Shaping a small helical binder for a bacterial monooxygenase

The surface covered by this binder lay where the helices of the target, a bacterial antibiotic biosynthesis monooxygenase, met its strands. It was largely hydrophobic, with charged side chains around the rim. The binder, a miniprotein of 76 residues, rested its second helix along it.

Target sequence: MAELSNVAYFTAKPGRSKKLGDELLRLVAPSRKEAGCLRYEIHQSNDVPDVWMVLENWRYASDFKLHMSTDYVRAFMVKVPDLCVEDVEICGYRQRSPQA

Starting binder sequence: MSLAEEILRRVKEGPLTPEEIKSLKFLYIALKFFAVQGDPESRELVALLREIIKSGRLTEEQVEKIRRIGEEALAQ

Computed backbone of the complex, before any changes:
């Protein structure tokens, strides 16, 4: 069961949706290699294709802190102001079903 | 080092440089991830960073608010 669960919505600036998606997808492999990562998925909205969603489950909150400190996450976050409209929507959750 | 101390290490009182604004935008998004998990320090700092980024400047009052938040977090 994940101690920390996040859903984050990134909305691309006009014309930047493909680039945003490419950058988000680059996070998947290294994130899934982190020992504390139980789920890391990138989804694109059907209704609003500029909207991308990150679904992530972390074993412990400390594992998420380590994730946020990595060079590859920091490199992505530096690009967000250029790729996305100003505000990122992030929702925290508690996982209630067993980990698949 | 507290999240508040990290902010104060990156920016100076007064008008913010473009580099400082970029650093704050990075920290703002990172803090939101912790704030949604209930971290009190992150919750308070997110609101302040939003104001600071919007205004483009860091006031003396805001510096003291950030310092107080960090002191409260370390006392927890």
């Amino acid at each position: 069961m994940a101690e920390l669960s996040n859903v984050a919505y990134f909305t691309a600036k006009p014309g930047r949706s493909k680039k945003l998606g490419d950058e988000l997808l680059r996070l998947v492999a290294p994130s899934r290699k982190e020992a504390g990562c139980l789920r890391y998925e990138i989804h694109q909205s059907n209704d609003v294709p500029d909207v991308w969603m990150v679904l992530e489950n972390w074993r412990y909150a400390s594992d998420f802190k380590l994730h946020m400190s990595t060079d590859y996450v920091r490199a992505f976050m530096v690009k967000v102001p250029d790729l996305c409209v100003e505000d990122v929507e992030i929702c925290g959750y508690r996982q209630r079903s067993p980990q698949a | 080092m507290s999240l508040a101390e990290e902010i104060l290490r990156r920016v100076k009182e007064g008008p913010l440089t473009p580099e400082e604004i970029k650093s704050l935008k990075f920290l703002y998004i990172a803090l939101k991830f912790f704030a949604v998990q209930g971290d009190p320090e992150s919750r308070e700092l997110v609101a302040l960073l939003r104001e600071i980024i919007k205004s483009g400047r860091l006031t003396e009052e805001q510096v003291e608010k950030i310092r107080r938040i960090g002191e409260e977090a370390l006392a927890q």

Nothing was tested at the bench, so every structure and every effect on binding described here is a computed prediction. Each round altered the working design, the best one found up to that point, and was judged against it.

The first round changed the binder's lysine 32 to leucine, phenylalanine 33 to glutamine, valine 36 to serine and glutamine 37 to tyrosine. Lys32 had formed a salt bridge with the target's Asp87 and a hydrogen bond to the backbone of Val88. Phe33 had sat among Ala8, Phe64, Met68, Met77 and Ile90, Val36 against Ile90, Cys91 and Gly92, and Gln37 against Leu4. Predicted binding was reduced, and the variant could not be placed reliably on the target. Losing a charge pair while making two hydrophobic positions polar probably cost too much, though no single change could be blamed.

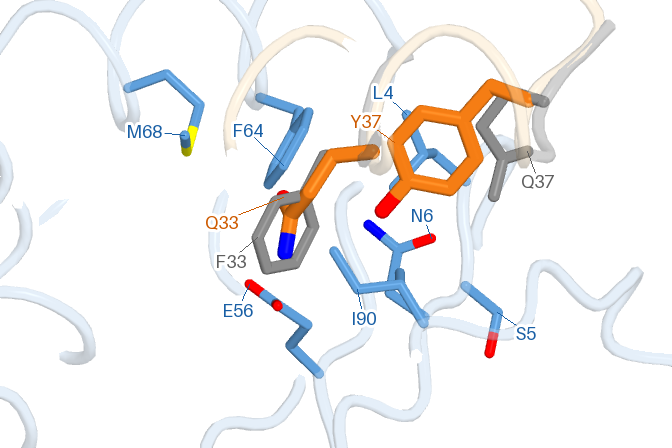
Binder changes Phe33 to Gln and Gln37 to Tyr, overlaid on the earlier pose, with old side chains gray, new ones orange and target residues, including Leu4, Phe64 and Ile90, blue. Here and below, any dashes link polar atoms that lie close in one sampled model; only those that persist from model to model count as bonds in the text.

Round two, again from the starting design, changed phenylalanine 26 to glutamine and lysine 32 to asparagine. The ring had leaned on the target's Met77, and the lysine had held Asp87 and Val88. This was a poorer predicted binder, with no trustworthy pose. Asparagine is too short and too neutral to imitate lysine, and glutamine may have suited the greasy methionine badly.

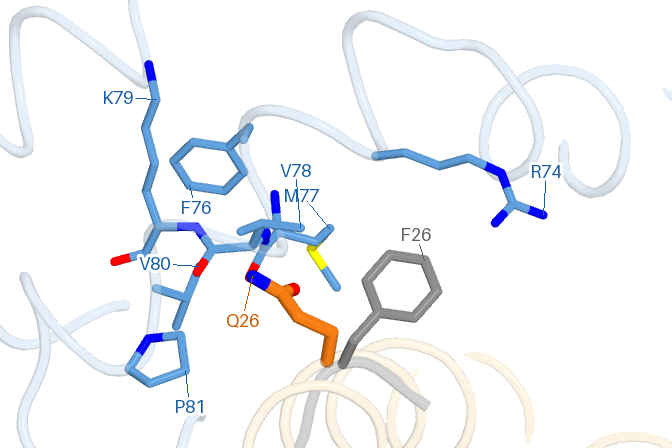
Binder Phe26 to Gln, overlaid on the earlier pose, near the target's Met77, Val78 and Pro81.

In round three, alanine 30 became methionine. The alanine had only grazed the target's Met68 and Met77. Predicted binding improved, and Met30 entered the working design. It settled against both target methionines, suggesting that its long, flexible side chain filled space that a methyl group had left empty. Elsewhere, the binder's Glu6 gained a salt bridge with Arg74, and its Ile29 traded contact with Met77 for Pro81.

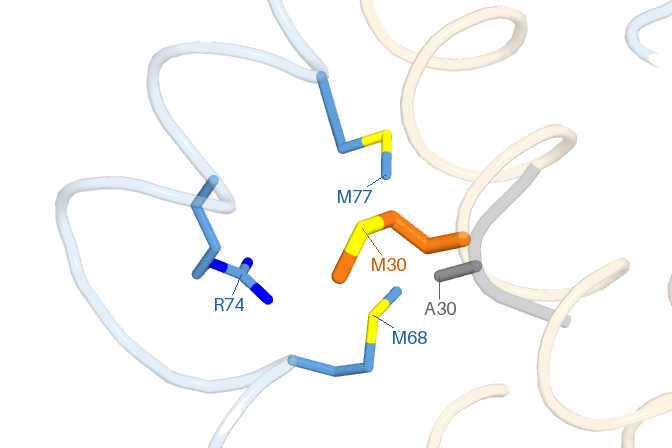
Binder Ala30 to Met, with the target's Met68, Arg74 and Met77.

Round four changed isoleucine 29, which lay against the target's Val80, Pro81 and Val88, to lysine. The variant was expected to be a far weaker binder, and its position on the target was uncertain. Those neighbors offer a charged amine nothing in return for the water it must shed, which was the likely problem.

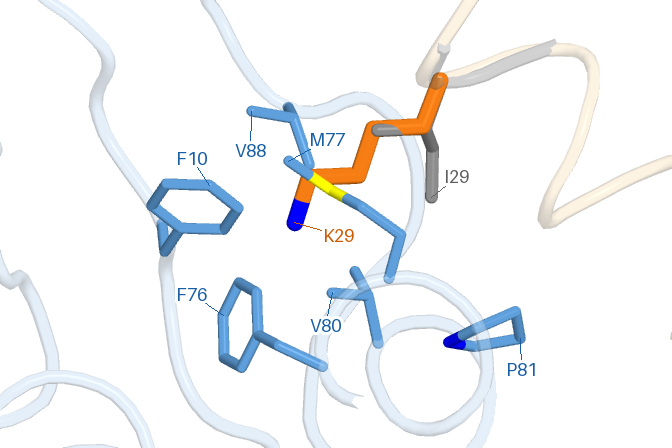
Binder Ile29 to Lys, overlaid on the earlier pose, among the target's Val80, Pro81 and Val88.

Round five combined tyrosine 28 to alanine, isoleucine 29 to valine, phenylalanine 33 to tyrosine and phenylalanine 34 to methionine. Tyr28 had hydrogen bonded to the target's Asp87, and Ile29 had touched Val80, Pro81 and Val88. Phe33 had occupied the hydrophobic cluster around Phe64 and Ile90, while Phe34 had covered Phe64, Lys65 and Met68.

The combination was inferior by the score. Tyr33 kept the old ring's neighbors, reached Phe10 and made a hydrogen bond to Glu56. However, Ala28 lost hold of the target, Met34 no longer reached Phe64, and Val29 touched just Met77 and Val88. The losses may have outweighed the new bond, or the hydroxyl may itself have been costly to bury.

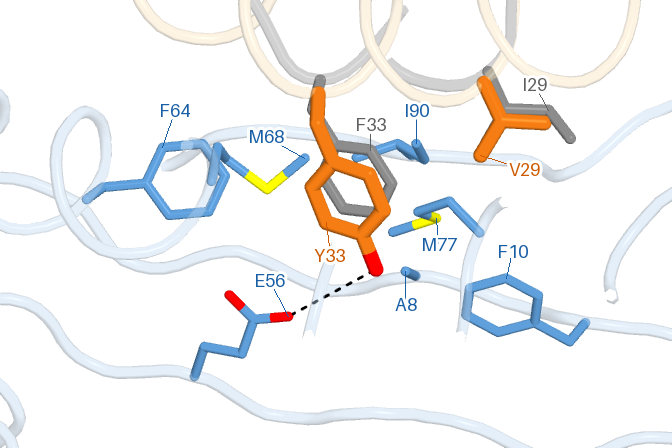
Binder Phe33 to Tyr and Ile29 to Val, with target residues including Phe10, Glu56 and Met77.

Round six changed isoleucine 29 to threonine, at the same spot beside the target's Val80, Pro81 and Val88. Predicted binding was essentially unchanged, so the isoleucine stayed. Threonine touched only Val88, which suggested that a compact, uncharged, branched side chain was enough here.

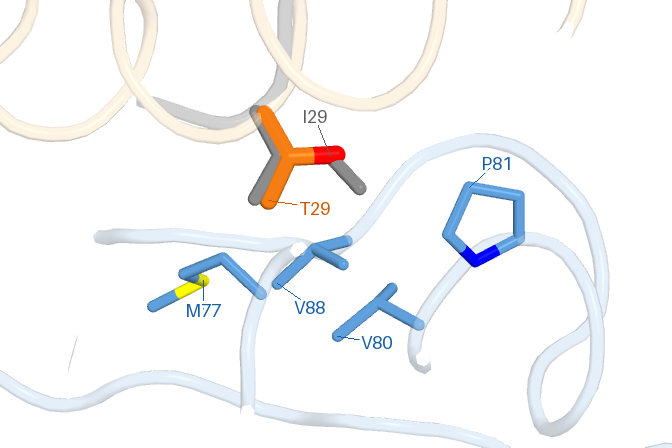
Binder Ile29 to Thr, with the target's Met77, Val80, Pro81 and Val88.

In round seven, lysine 25, which had rested on the target's Pro81, became valine. The result was a poorer predicted binder without a dependable pose. Valine may have lacked the reach of lysine, and it also removed a positive charge from the neighborhood of the target's Glu86.

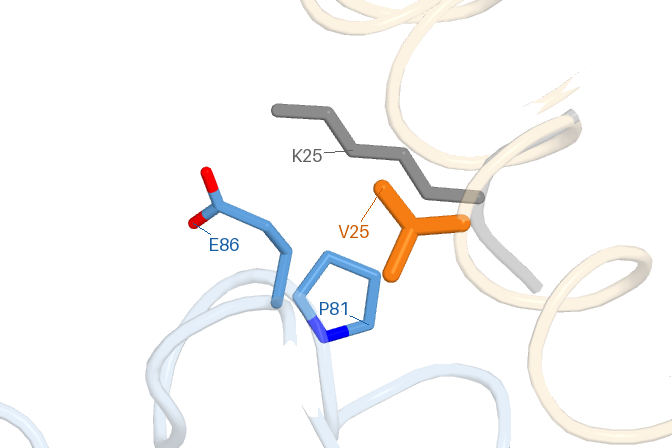
Binder Lys25 to Val, overlaid on the earlier pose, beside the target's Pro81 and Glu86.

Round eight changed arginine 43 to glutamate in the binder's third helix and glycine 70 to glutamine in its fourth. Neither original residue had lasting contact with the target. The pair proved superior by the score, and both were kept. The new residues also stayed clear of the target, and the binder's Tyr28 lost some packing against Asp87, so the contacts did not explain the gain. Replacing a glycine often steadies a helix, which may have helped.

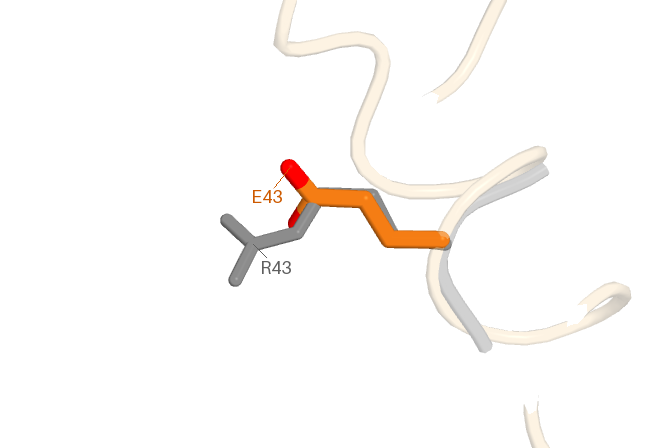
Binder Arg43 to Glu, with no target residue near enough to show.

Round nine changed phenylalanine 26 to valine. By then the ring lay against the target's Arg74, Met77 and Val78. Predicted binding improved greatly, and Val26 was carried forward. Valine kept Met77 and Val78 and added Pro81. The binder's Lys22 also reached Pro81 as Ile29 left it, and Met30 reached Arg74. A smaller hydrophobic side chain plausibly let the binder seat better against this target helix.

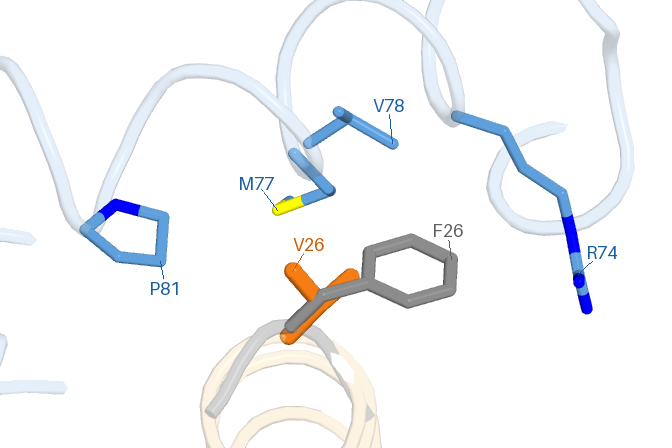
Binder Phe26 to Val, with the target's Arg74, Met77, Val78 and Pro81.

Round ten paired phenylalanine 33 to alanine with glutamine 37 to isoleucine. Phe33 had spanned the target's Ala8, Phe64, Met68, Met77 and Ile90. Gln37 had touched Leu4 and hydrogen bonded to Asn6 and the backbone of Ser5. A weaker binder was expected from this pair. Ala33 retained only Phe64 and Met68, while Ile37, whose side chain cannot hydrogen bond, lay against Ala61 and Lys65 instead. The binder's Phe34 also lost Phe64, and its Val36 lost Gly92. Both changes loosened ties to the target's strands, and either could have been responsible.

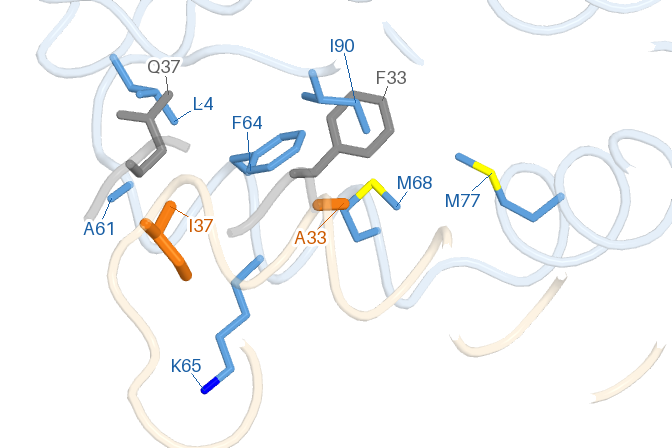
Binder Phe33 to Ala and Gln37 to Ile, with target residues including Leu4, Phe64, Lys65 and Ile90.

In round eleven, glutamate 6 in the first helix, the salt bridge partner of the target's Arg74, became glycine. Predicted binding was reduced. Gly6 made no lasting contact, and the binder's Met30 lost touch with Arg74. An unfavorable approach between the binder's Arg10 and Arg74 also disappeared, but apparently did not make up for the missing bridge. Glycine may have loosened the helix too.

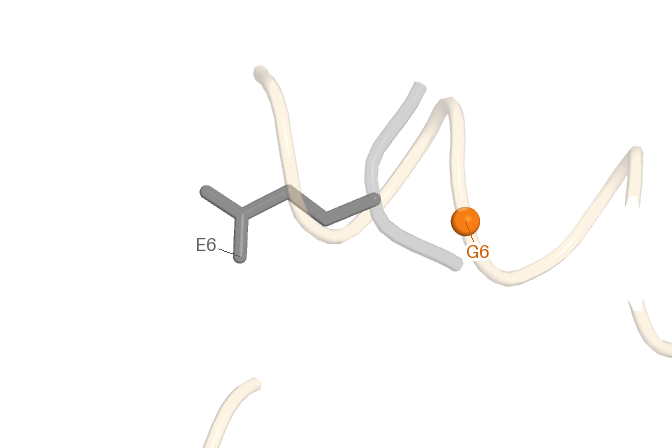
Binder Glu6 to Gly, with the earlier binder overlaid on the new pose and no target residue in range.

Round twelve revisited isoleucine 29 to threonine, now that the isoleucine touched the target's Val80 and Val88. The score showed no real difference, and the working design stood. Threonine again kept only Val88, and the binder's Lys25 slipped off Pro81. The extra packing of isoleucine seemed dispensable.

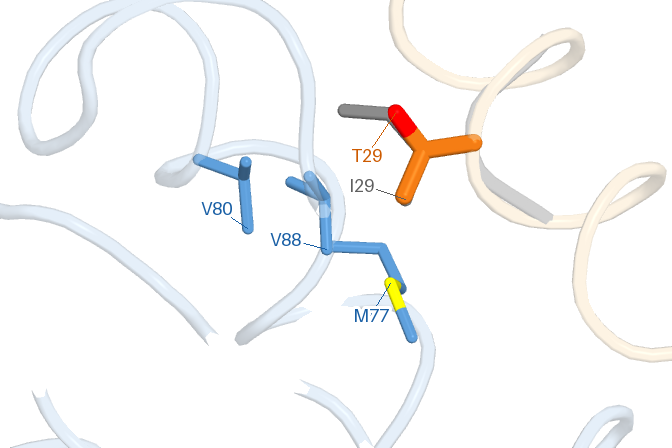
Binder Ile29 to Thr, beside the target's Met77, Val80 and Val88.

Round thirteen changed isoleucine 21 to lysine, at a position in the second helix with no regular target contact. Predicted binding stayed about level, and the change was not adopted. Lys21 did not engage the target either, which probably explains why a charge was tolerated here.

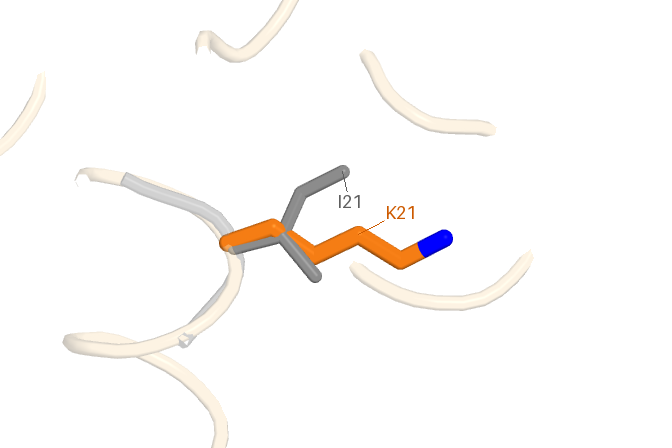
Binder Ile21 to Lys, with no target residue close enough to draw.

Round fourteen changed isoleucine 29 to methionine and phenylalanine 33 to aspartate. The former had touched the target's Val80 and Val88, and the latter had filled the cluster between Met68 and Ile90. This was a much poorer predicted binder, and no convincing pose emerged. A carboxylate among hydrophobic side chains was the obvious suspect, although the longer methionine could have contributed.

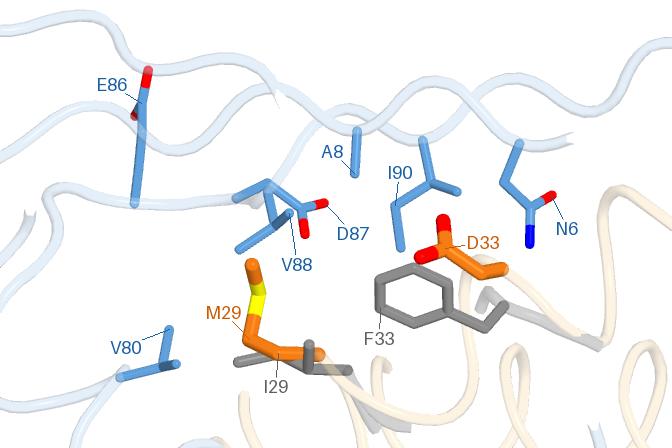
Binder Phe33 to Asp and Ile29 to Met, overlaid on the earlier pose, near the target's Ala8, Val80, Val88 and Ile90.

Round fifteen brought together leucine 27 to tyrosine, isoleucine 29 to threonine, proline 40 to glutamate and glutamate 60 to lysine. Only Ile29 had consistently touched the target, at Val80 and Val88. Predicted binding improved, and all four changes joined the working design. Thr29 touched Val88, while the others remained off the interface. The binder's Lys25 left Pro81, and its Arg10 no longer approached the like charge of Arg74. Since threonine alone had been neutral, the gain probably involved the other changes, though the contacts gave no clear account of how.

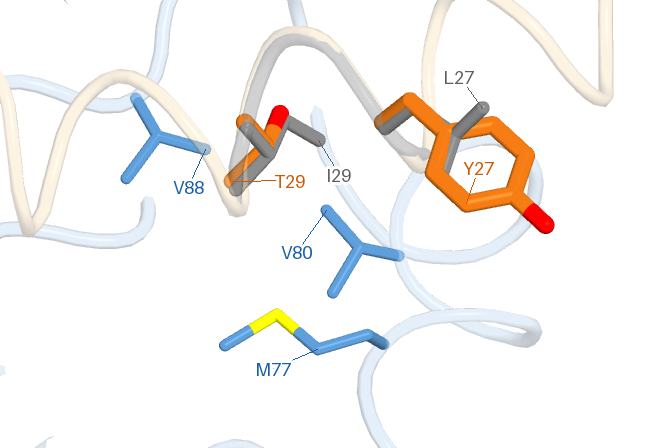
Binder Ile29 to Thr and Leu27 to Tyr, with the target's Met77, Val80 and Val88.

In round sixteen, methionine 30, which lay against the target's Met68, Arg74 and Met77, went back to alanine. The variant was inferior by the score. Ala30 merely brushed the two methionines, and Met77 lost contact with the binder's Phe33 while picking up Thr29. Together with round three, this supported the idea that position 30 had a gap worth filling.

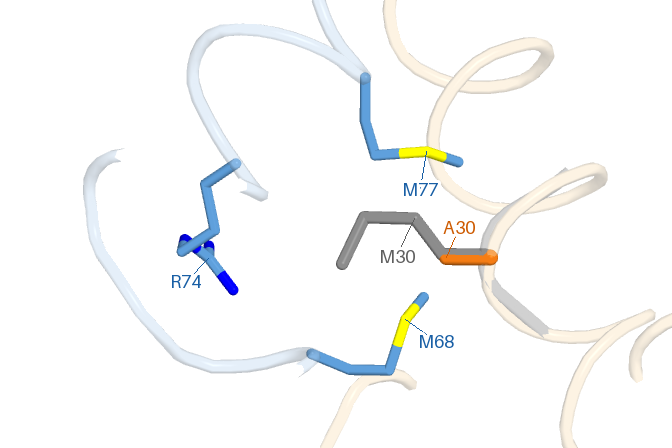
Binder Met30 to Ala, with the target's Met68, Arg74 and Met77.

Round seventeen changed lysine 32 to isoleucine. The lysine had paired with the target's Asp87, hydrogen bonded to the backbone of Val88 and lain along Ile90. The change was expected to make a weaker binder. Ile32 kept only the Ile90 contact, and the binder's Tyr28 lost its hydrogen bond to Asp87 as well. Hydrophobic contact alone apparently could not replace the lysine's charged tip.

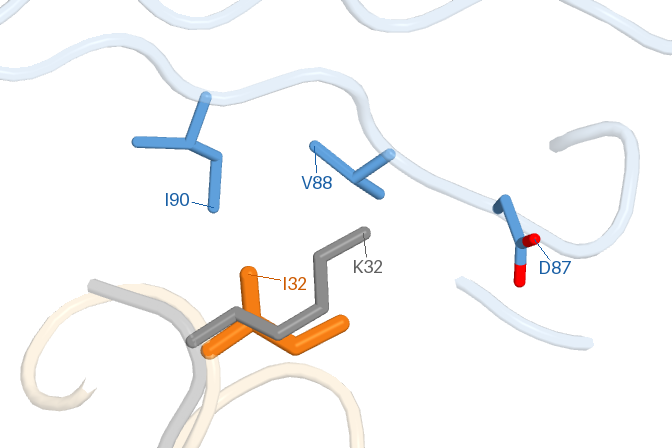
Binder Lys32 to Ile, with the target's Asp87, Val88 and Ile90.

The best design overall came from round fifteen. It was a far better predicted binder than the start, with a confidently modelled interface. It carried Val26, Thr29 and Met30 against the target, and Tyr27, Glu40, Glu43, Lys60 and Gln70 away from it.

Final binder sequence: MSLAEEILRRVKEGPLTPEEIKSLKVYYTMLKFFAVQGDEESEELVALLREIIKSGRLTKEQVEKIRRIQEEALAQ

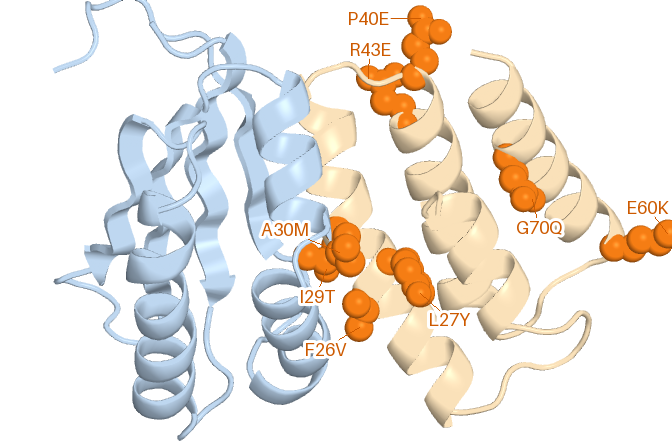
The final complex, with the target pale blue, the binder pale orange and side chains that differ from the start as orange spheres.

For this target, the predictions favored a hydrophobic center with carefully sized side chains. The clearest preferences were a small valine at binder position 26, against the target's Met77, Val78 and Pro81, and a longer methionine at 30, against Met68 and Met77. Position 29 accepted isoleucine or threonine beside Val88. The binder's Phe33, Phe34 and Val36 covered the area around Phe64, Met68 and Ile90, and its Gln37 hydrogen bonded to Ser5 and Asn6. Every variant that altered these four fared worse, though none was tested alone.

Around the rim, the predictions favored complementary charges: the binder's Glu6 with the target's Arg74, Lys25 near Glu86, and Lys32 with Asp87. The final model also paired the binder's Lys22 with Asp82 and its Tyr28 with Asp87. The things to avoid were a charge at 29 and probably at 33, a bulky ring at 26, an unfilled space at 30, and uncharged replacements at 6, 25 or 32.